Student: How does a small helical binder grip a site where exposed nonpolar side chains lie among charged ones? The target is a bifunctional DNA primase/polymerase from Planctomycetia, possibly just one domain of it.

Target sequence: MSKTSYAAAKQFLKSGISVTAGNGKIPALSPIPYRSRYATDTELRDWFLRNDYTLMLVCGHLSDLTVLDADSVAAETFIAEHAWTSQIAQTPSGGKHYYFRFADVRNHVNVNGIRMDVRSEGGVVVAPPSAGYRWIMKGARGTLLDVLPQPQPVQRYKAPELPDDALIDRTRKYLAKLPPAIAGQGGHRICYRAACVVADRIGHLTIEQMIHVMQEWNSRCEPEWSHKELEHKLNDALRR

Starting minibinder: GLSSKKDKELMAEFLKVVKENKGAEPMDLLIKTVPIAEKSEDTDKFLDYIIQAYKDAGNERMARIFSNVQKNLALDR

Co-folded model of the target and the binder:
Amino acid sequence: MSKTSYAAAKQFLKSGISVTAGNGKIPALSPIPYRSRYATDTELRDWFLRNDYTLMLVCGHLSDLTVLDADSVAAETFIAEHAWTSQIAQTPSGGKHYYFRFADVRNHVNVNGIRMDVRSEGGVVVAPPSAGYRWIMKGARGTLLDVLPQPQPVQRYKAPELPDDALIDRTRKYLAKLPPAIAGQGGHRICYRAACVVADRIGHLTIEQMIHVMQEWNSRCEPEWSHKELEHKLNDALRR
Amino acid sequence: GLSSKKDKELMAEFLKVVKENKGAEPMDLLIKTVPIAEKSEDTDKFLDYIIQAYKDAGNERMARIFSNVQKNLALDR
């Protein structure tokens, strides 16, 4: 239970920042609805008073929020040389979250060999006062003027309006055509691709249903991916 | 500005932090100094002075960094 998380969530909503609930760093439920609407007080009470979930912010256009997750000197120096924000949180790992107004950038970028973890549209972040997160600076969010490369829009597959059973069947058939992930041959990228196919086509279903659909493809992988690994890849795909 | 007593005290505080943090990474310095500048009645003019002082000292890197801070803060006003 966290009365402080409930109060903080209400303050975020008053500031126009959308929130949701997490188990640690993983969303406890799909964050997708909260990209376009704010949680109700009933939802906040359920998440933070009845339950003990972590407070997550939903990044993107609704919240007017993009967060840079920088945990290296190189990443922090890059930010200092190209941008500024007065809204900064410290994370349990000792890194920092730098809060900016929304920028239409990819959620993971490399700039001049510096890896930047970005949480923009579709991203979520754990926020203070969740355990291990605290404000270093609570001023105004800054702006990411042309600091990060503007991504080329990736044309996502749009699933036709069909019954769920038909969407599942089409998705299984498409996965059957994808190559399996073989250790030492780009396995993580191939698994992520398969997860993206599933997320784009049937991401409105539960994680367990999506994992189930992936199992025939998974049976061709060497080694097979565990339930936790598939869940992680699907969550990454859903956040993109 | 040099005219208000408040801004003169803020400038003294700012410069003390800079002196005490010689060799610090730029972001570490900014986290400690920018809040001081933001307390000024005219943050833009406060930062103009700091930027020029860095230029006069030949430290173009820090002058550019504080110029970026200034531009960003101005966008929020």

Tutor: It has to bury the greasy surface without stranding polar groups. At the start, binder helices 2 and 4 both rest on the target's Trp84. Helix 2 also covers the target's Ala80, Ile88 and Met137, while helix 4 meets its Glu81, Arg101 and Thr143. All structures and outcomes here come from predicted models and their scores, with no affinity measured. Each mutant is compared with the baseline, the best design so far.

Student: What does Pro35Glu, in helix 2, do?

Tutor: Computed binding goes down sharply. Pro35 lies against the target's Met137, and with glutamate the binder has no reliable pose. A carboxylate is probably a poor replacement for a nonpolar ring beside methionine.

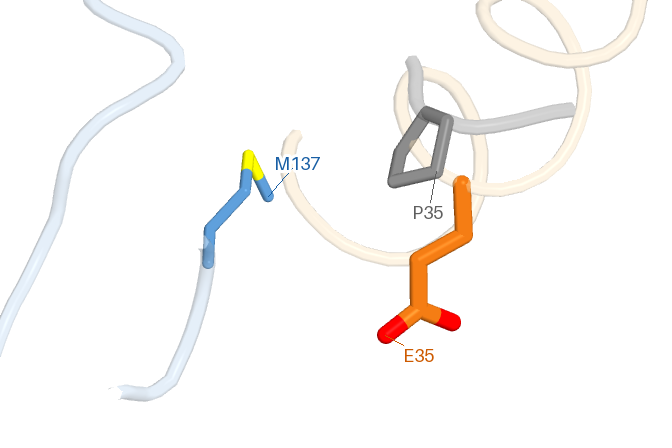
Pro35Glu on the earlier pose near target Met137, with the old side chain gray, the new one orange and target residues blue. In every panel, a dashed line is a polar contact in that particular model; the text goes by what most predictions agree on, which may be fewer bonds.

Student: And Val34Trp, next door?

Tutor: It is superior by the score and becomes the baseline. Valine touches only the target's Trp84, whereas tryptophan also reaches Ser86 and Met137. Binder Met27 and Leu73 lose their contacts with Trp84, but the broad indole seems to cover enough surface to compensate.

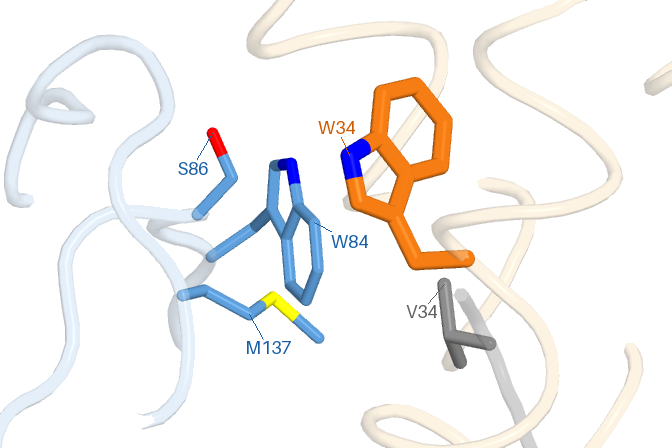
Val34Trp with target Trp84, Ser86 and Met137.

Student: How about Leu15Lys/Arg61Tyr, in helices 1 and 4?

Tutor: Computed binding goes up, and both changes are kept. Position 15 has no lasting target contact with either residue. At 61, a salt bridge to the target's Glu81 gives way to a hydrogen bond plus packing against that glutamate. Tyrosine's ring and hydroxyl may suit it well, but neither change is tested alone, so neither can take the credit.

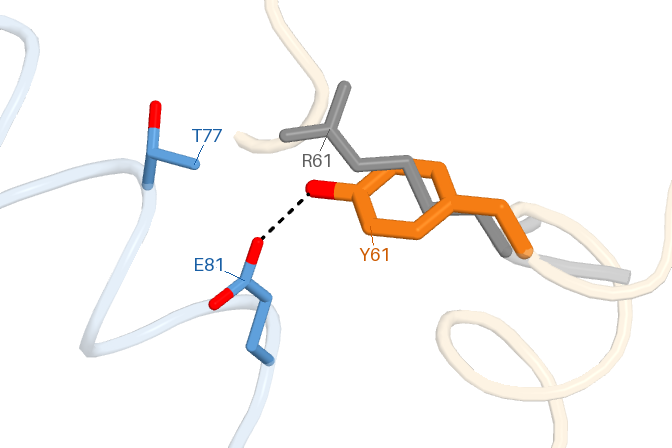
Arg61Tyr near target Thr77 and Glu81, with the old binder laid onto the new pose.

Student: What happens with Asn72Asp, in helix 4?

Tutor: That mutant is far inferior by the score, with no dependable pose. Asn72 rests on the target's Trp84 and hydrogen-bonds to the backbone of Thr143. Aspartate has nearly the same shape, but it cannot donate a hydrogen bond and would put a charge against the indole. Either could explain the loss.

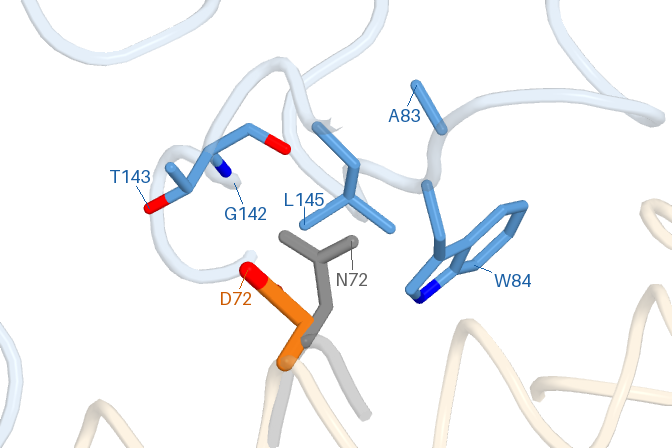
Asn72Asp on the earlier pose near target Trp84 and Thr143.

Student: Suppose the baseline takes Trp34Val?

Tutor: Computed binding goes down, so tryptophan stays. Valine keeps the target's Trp84 but gives up Ser86 and Met137. Binder Met27 and Leu73 return to Trp84, and binder Glu38 gains a hydrogen bond to Ser86, yet these apparently do not replace the large ring.

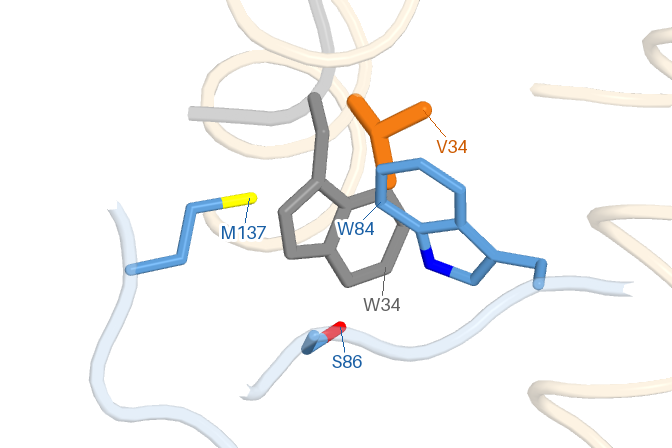
Trp34Val with target Trp84, Ser86 and Met137.

Student: What about Glu25Ile, in the loop before helix 2?

Tutor: By the score it is much inferior. Glu25 leans on the target's Val73, while isoleucine holds no stable contact and the binder shifts. Its Met27 leaves the target's Glu76, and its Pro35 leaves Met137, despite new contacts with Trp84 and His82. Perhaps a side chain branched so near the backbone fits this loop badly.

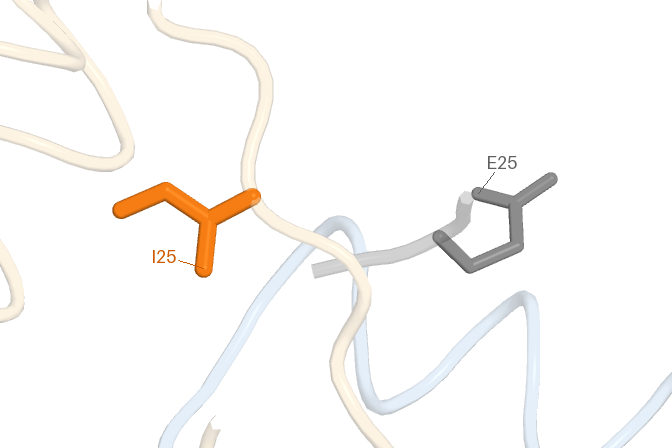
Glu25Ile, with the old binder laid onto the new pose and no target residue close enough to draw.

Student: And Asp76Val, near the end of binder helix 4?

Tutor: Computed binding goes up, making this the baseline. The aspartate forms a salt bridge with the target's Arg101 in the starting design, but in the outgoing baseline it only grazes that residue and nearby ones. Valine settles against the target's Gly142 and Thr143, and its backbone hydrogen-bonds to Arg101. Compact packing seems worth more here than a loosely engaged charge.

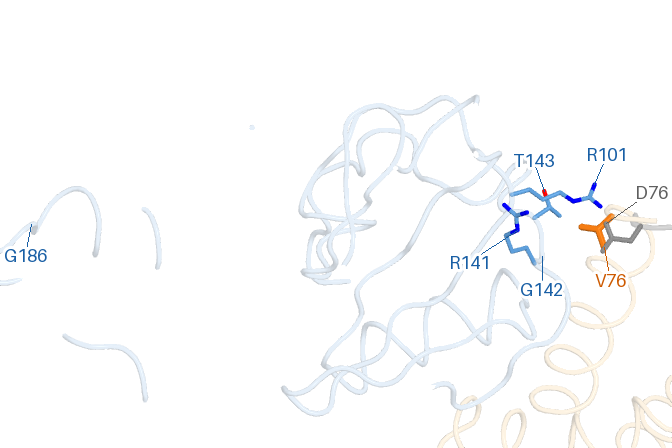
Asp76Val with target Arg101, Arg141, Gly142 and Thr143.

Student: How does Met27Gln, in helix 2, fare?

Tutor: It is inferior by the score. Methionine nestles against the target's Glu76, Ile79, Ala80 and Tyr98, and glutamine keeps all but Ile79. The two are similar in length, so the likely problem is a polar amide in a largely nonpolar recess.

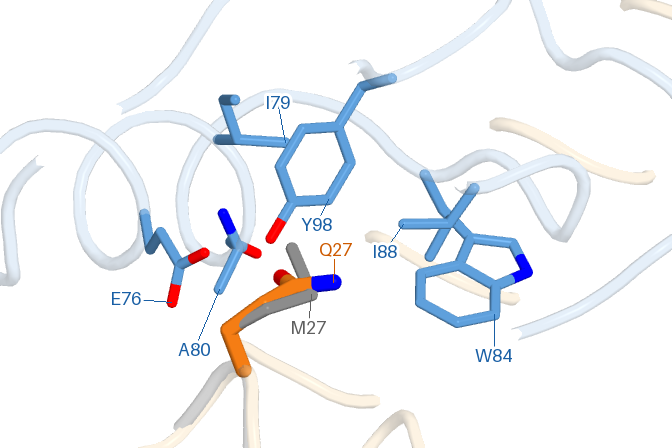
Met27Gln with target Glu76, Ile79, Ala80 and Tyr98.

Student: What does Pro26Arg do, at the start of that helix?

Tutor: Computed binding goes down steeply. Proline only brushes the target's Thr77 and Ala80. Arginine makes a salt bridge with Glu81, but the pose moves: binder Glu25, Met27 and Leu30 come away from target Val73, Glu76 and Ala80, respectively. Fresh contacts from binder Met27 and Tyr61 do not rescue it. Proline may help set the helix start, or the new ion pair may pull the binder out of place.

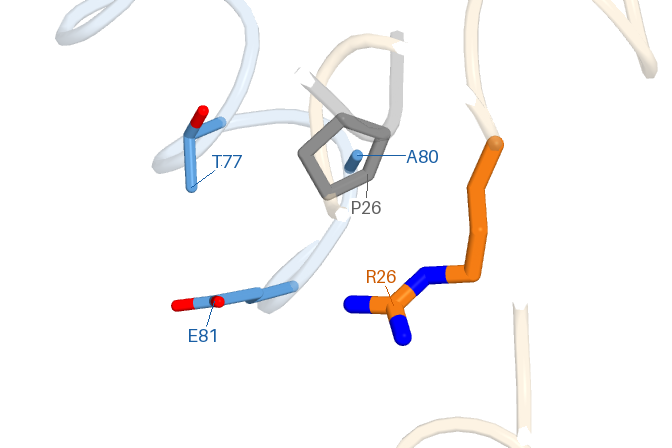
Pro26Arg with target Thr77, Ala80 and Glu81.

Student: And Leu30Trp, one turn along?

Tutor: The mutant is far inferior by the score, and no trustworthy pose emerges. Leu30 sits against the target's Ala80 and Trp84 in the middle of the interface, where there is presumably no room for an indole.

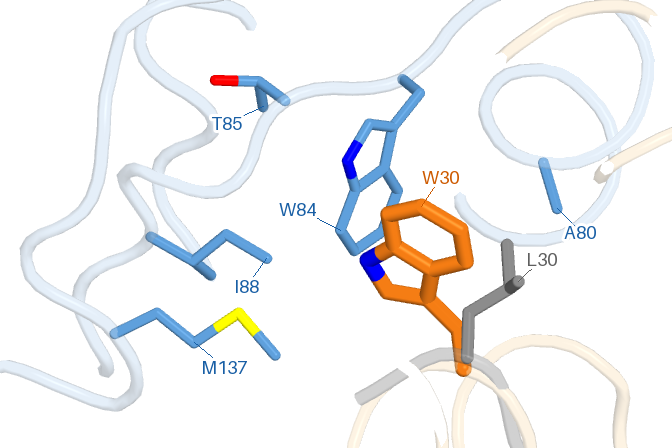
Leu30Trp on the earlier pose near target Ala80, Trp84 and Ile88.

Student: What comes of Arg64Ile, in helix 4?

Tutor: Computed binding goes down. Arginine just skims the target's Glu81, isoleucine finds no consistent partner, and binder Lys71 picks up the target's Leu145. These contacts do not really explain the drop, though losing a positive charge near Glu81 might contribute.

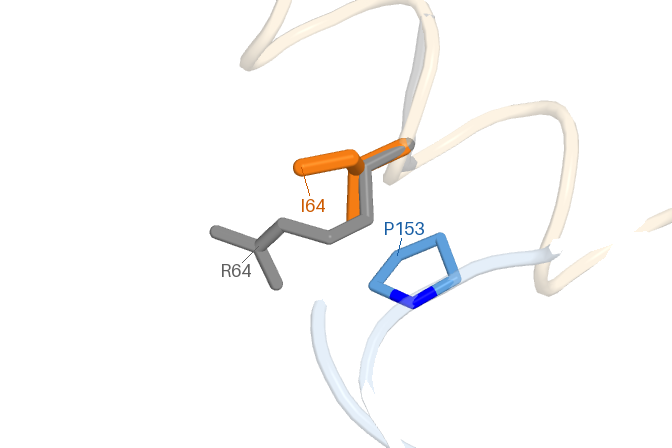
Arg64Ile near target Pro153, with the old binder laid onto the new pose.

Student: Back in the loop, what about Glu25Leu?

Tutor: It is inferior by the score, though less severely than isoleucine. Leucine preserves the contact with the target's Val73, and binder Met27 gains Trp84, so lost packing is not the explanation. Since both nonpolar replacements lose, this loop position may prefer a flexible, polar side chain.

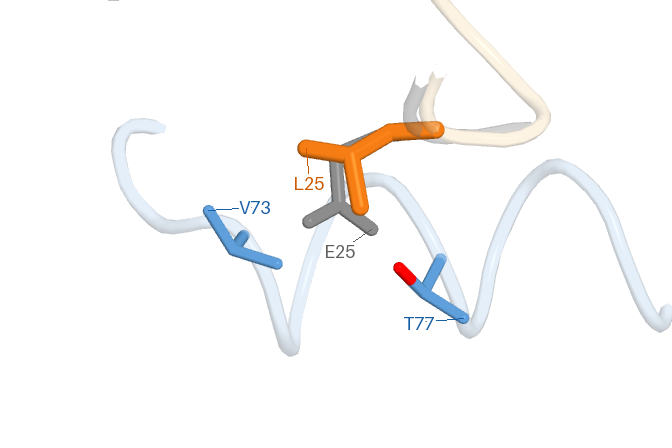
Glu25Leu with target Val73 and Thr77.

Student: How does the binder respond to Val76Arg?

Tutor: Its computed binding goes down. Arginine hydrogen-bonds to the target's Ser86 and the backbone of Ala140, and also lies against Ala140. It forfeits valine's packing on Gly142 and Thr143 and the backbone bond to Arg101. With aspartate also behind valine, a small uncharged residue appears to fit best.

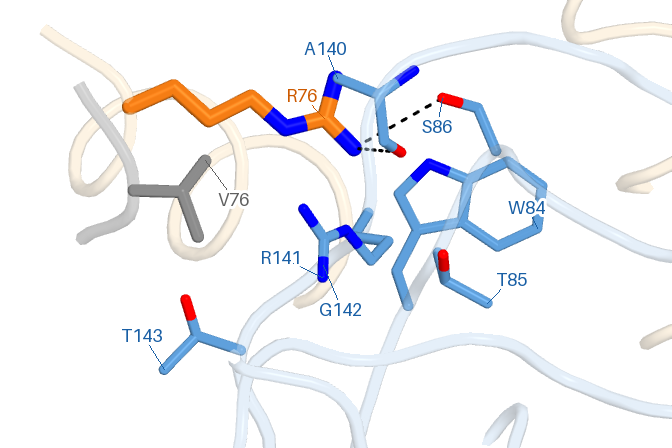
Val76Arg with target Ser86, Ala140, Gly142 and Thr143.

Student: And Leu30Met/Leu75Lys, in helices 2 and 4?

Tutor: The pair is inferior by the score. Methionine retains leucine's contacts with the target's Ala80 and Trp84. Leu75 rests on the target's Thr143 and Leu145, whereas lysine hardly reaches them or Asp146. That lost nonpolar packing is a plausible cause, but the two changes cannot be separated.

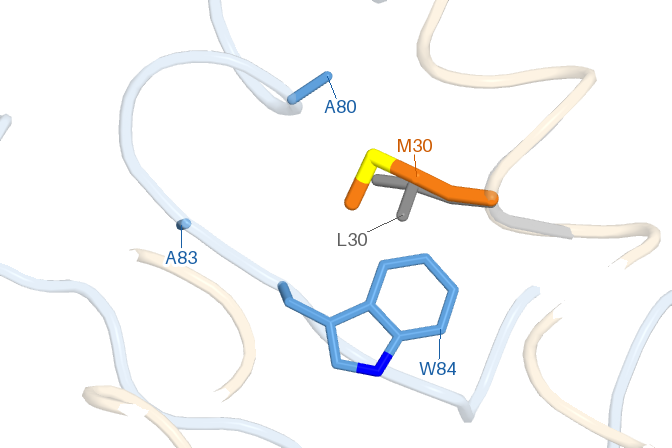
Leu30Met near target Ala80, Ala83 and Trp84, with the old binder laid onto the new pose.

Student: What about Val69Leu/Leu73Ile, both in helix 4?

Tutor: Computed binding goes down a long way, and the binder has no convincing pose. Val69 presses on the target's Trp84, while Leu73 is only just in touch with it. Both replacements are nonpolar, which points to shape: leucine may crowd the indole, or isoleucine may disturb the helix. Either or both could be responsible.

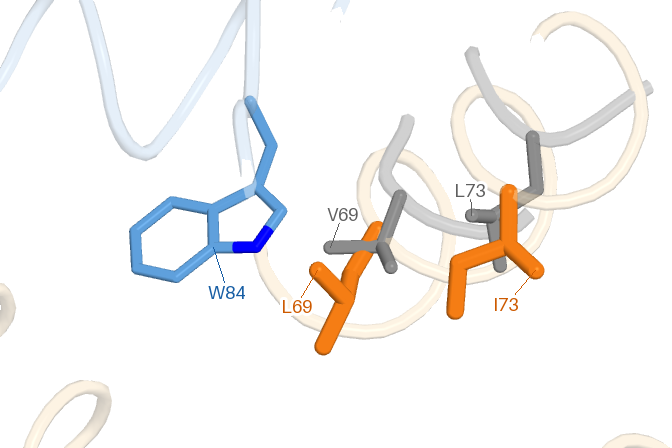
Val69Leu/Leu73Ile with target Trp84.

Student: Which design is best overall?

Tutor: The one carrying Leu15Lys/Val34Trp/Arg61Tyr/Asp76Val. It is far superior to the start by the score, and its interface is predicted with confidence.

Final sequence: GLSSKKDKELMAEFKKVVKENKGAEPMDLLIKTWPIAEKSEDTDKFLDYIIQAYKDAGNEYMARIFSNVQKNLALVR

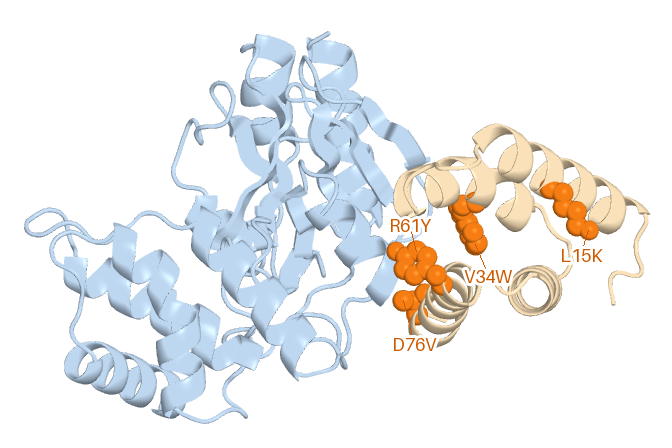
The whole final complex, with the target pale blue, the binder pale orange and side chains that differ from the start as orange spheres.

Student: So what does this target want from a binder?

Tutor: The predictions favor a closely fitted, mostly nonpolar surface around the target's Trp84, made by binder Leu30, Trp34, Val69 and Asn72. Position 34 benefits from a large aromatic that extends to the target's Met137, and 72 needs its neutral amide. Binder Met27 supplies a flexible nonpolar chain by target Ile79 and Tyr98, while binder Pro35 and the untested Ile31 cover Met137.

Along helix 4, the best design meets the target's Glu81 with Tyr61, Ile65 and Asn68, and covers the loop around target Thr143 with Leu75 and a compact Val76. The predictions also favor keeping binder Glu25, Pro26 and Arg64, although they touch the target only lightly.

They argue against acids at binder positions 35 and 72, a polar amide at 27, a bulky ring at 30, greasy replacements at 25 and 64, and reshaping 69 and 73 together. They also disfavor arginine at 26 or 76, where new polar contacts come at the expense of existing packing.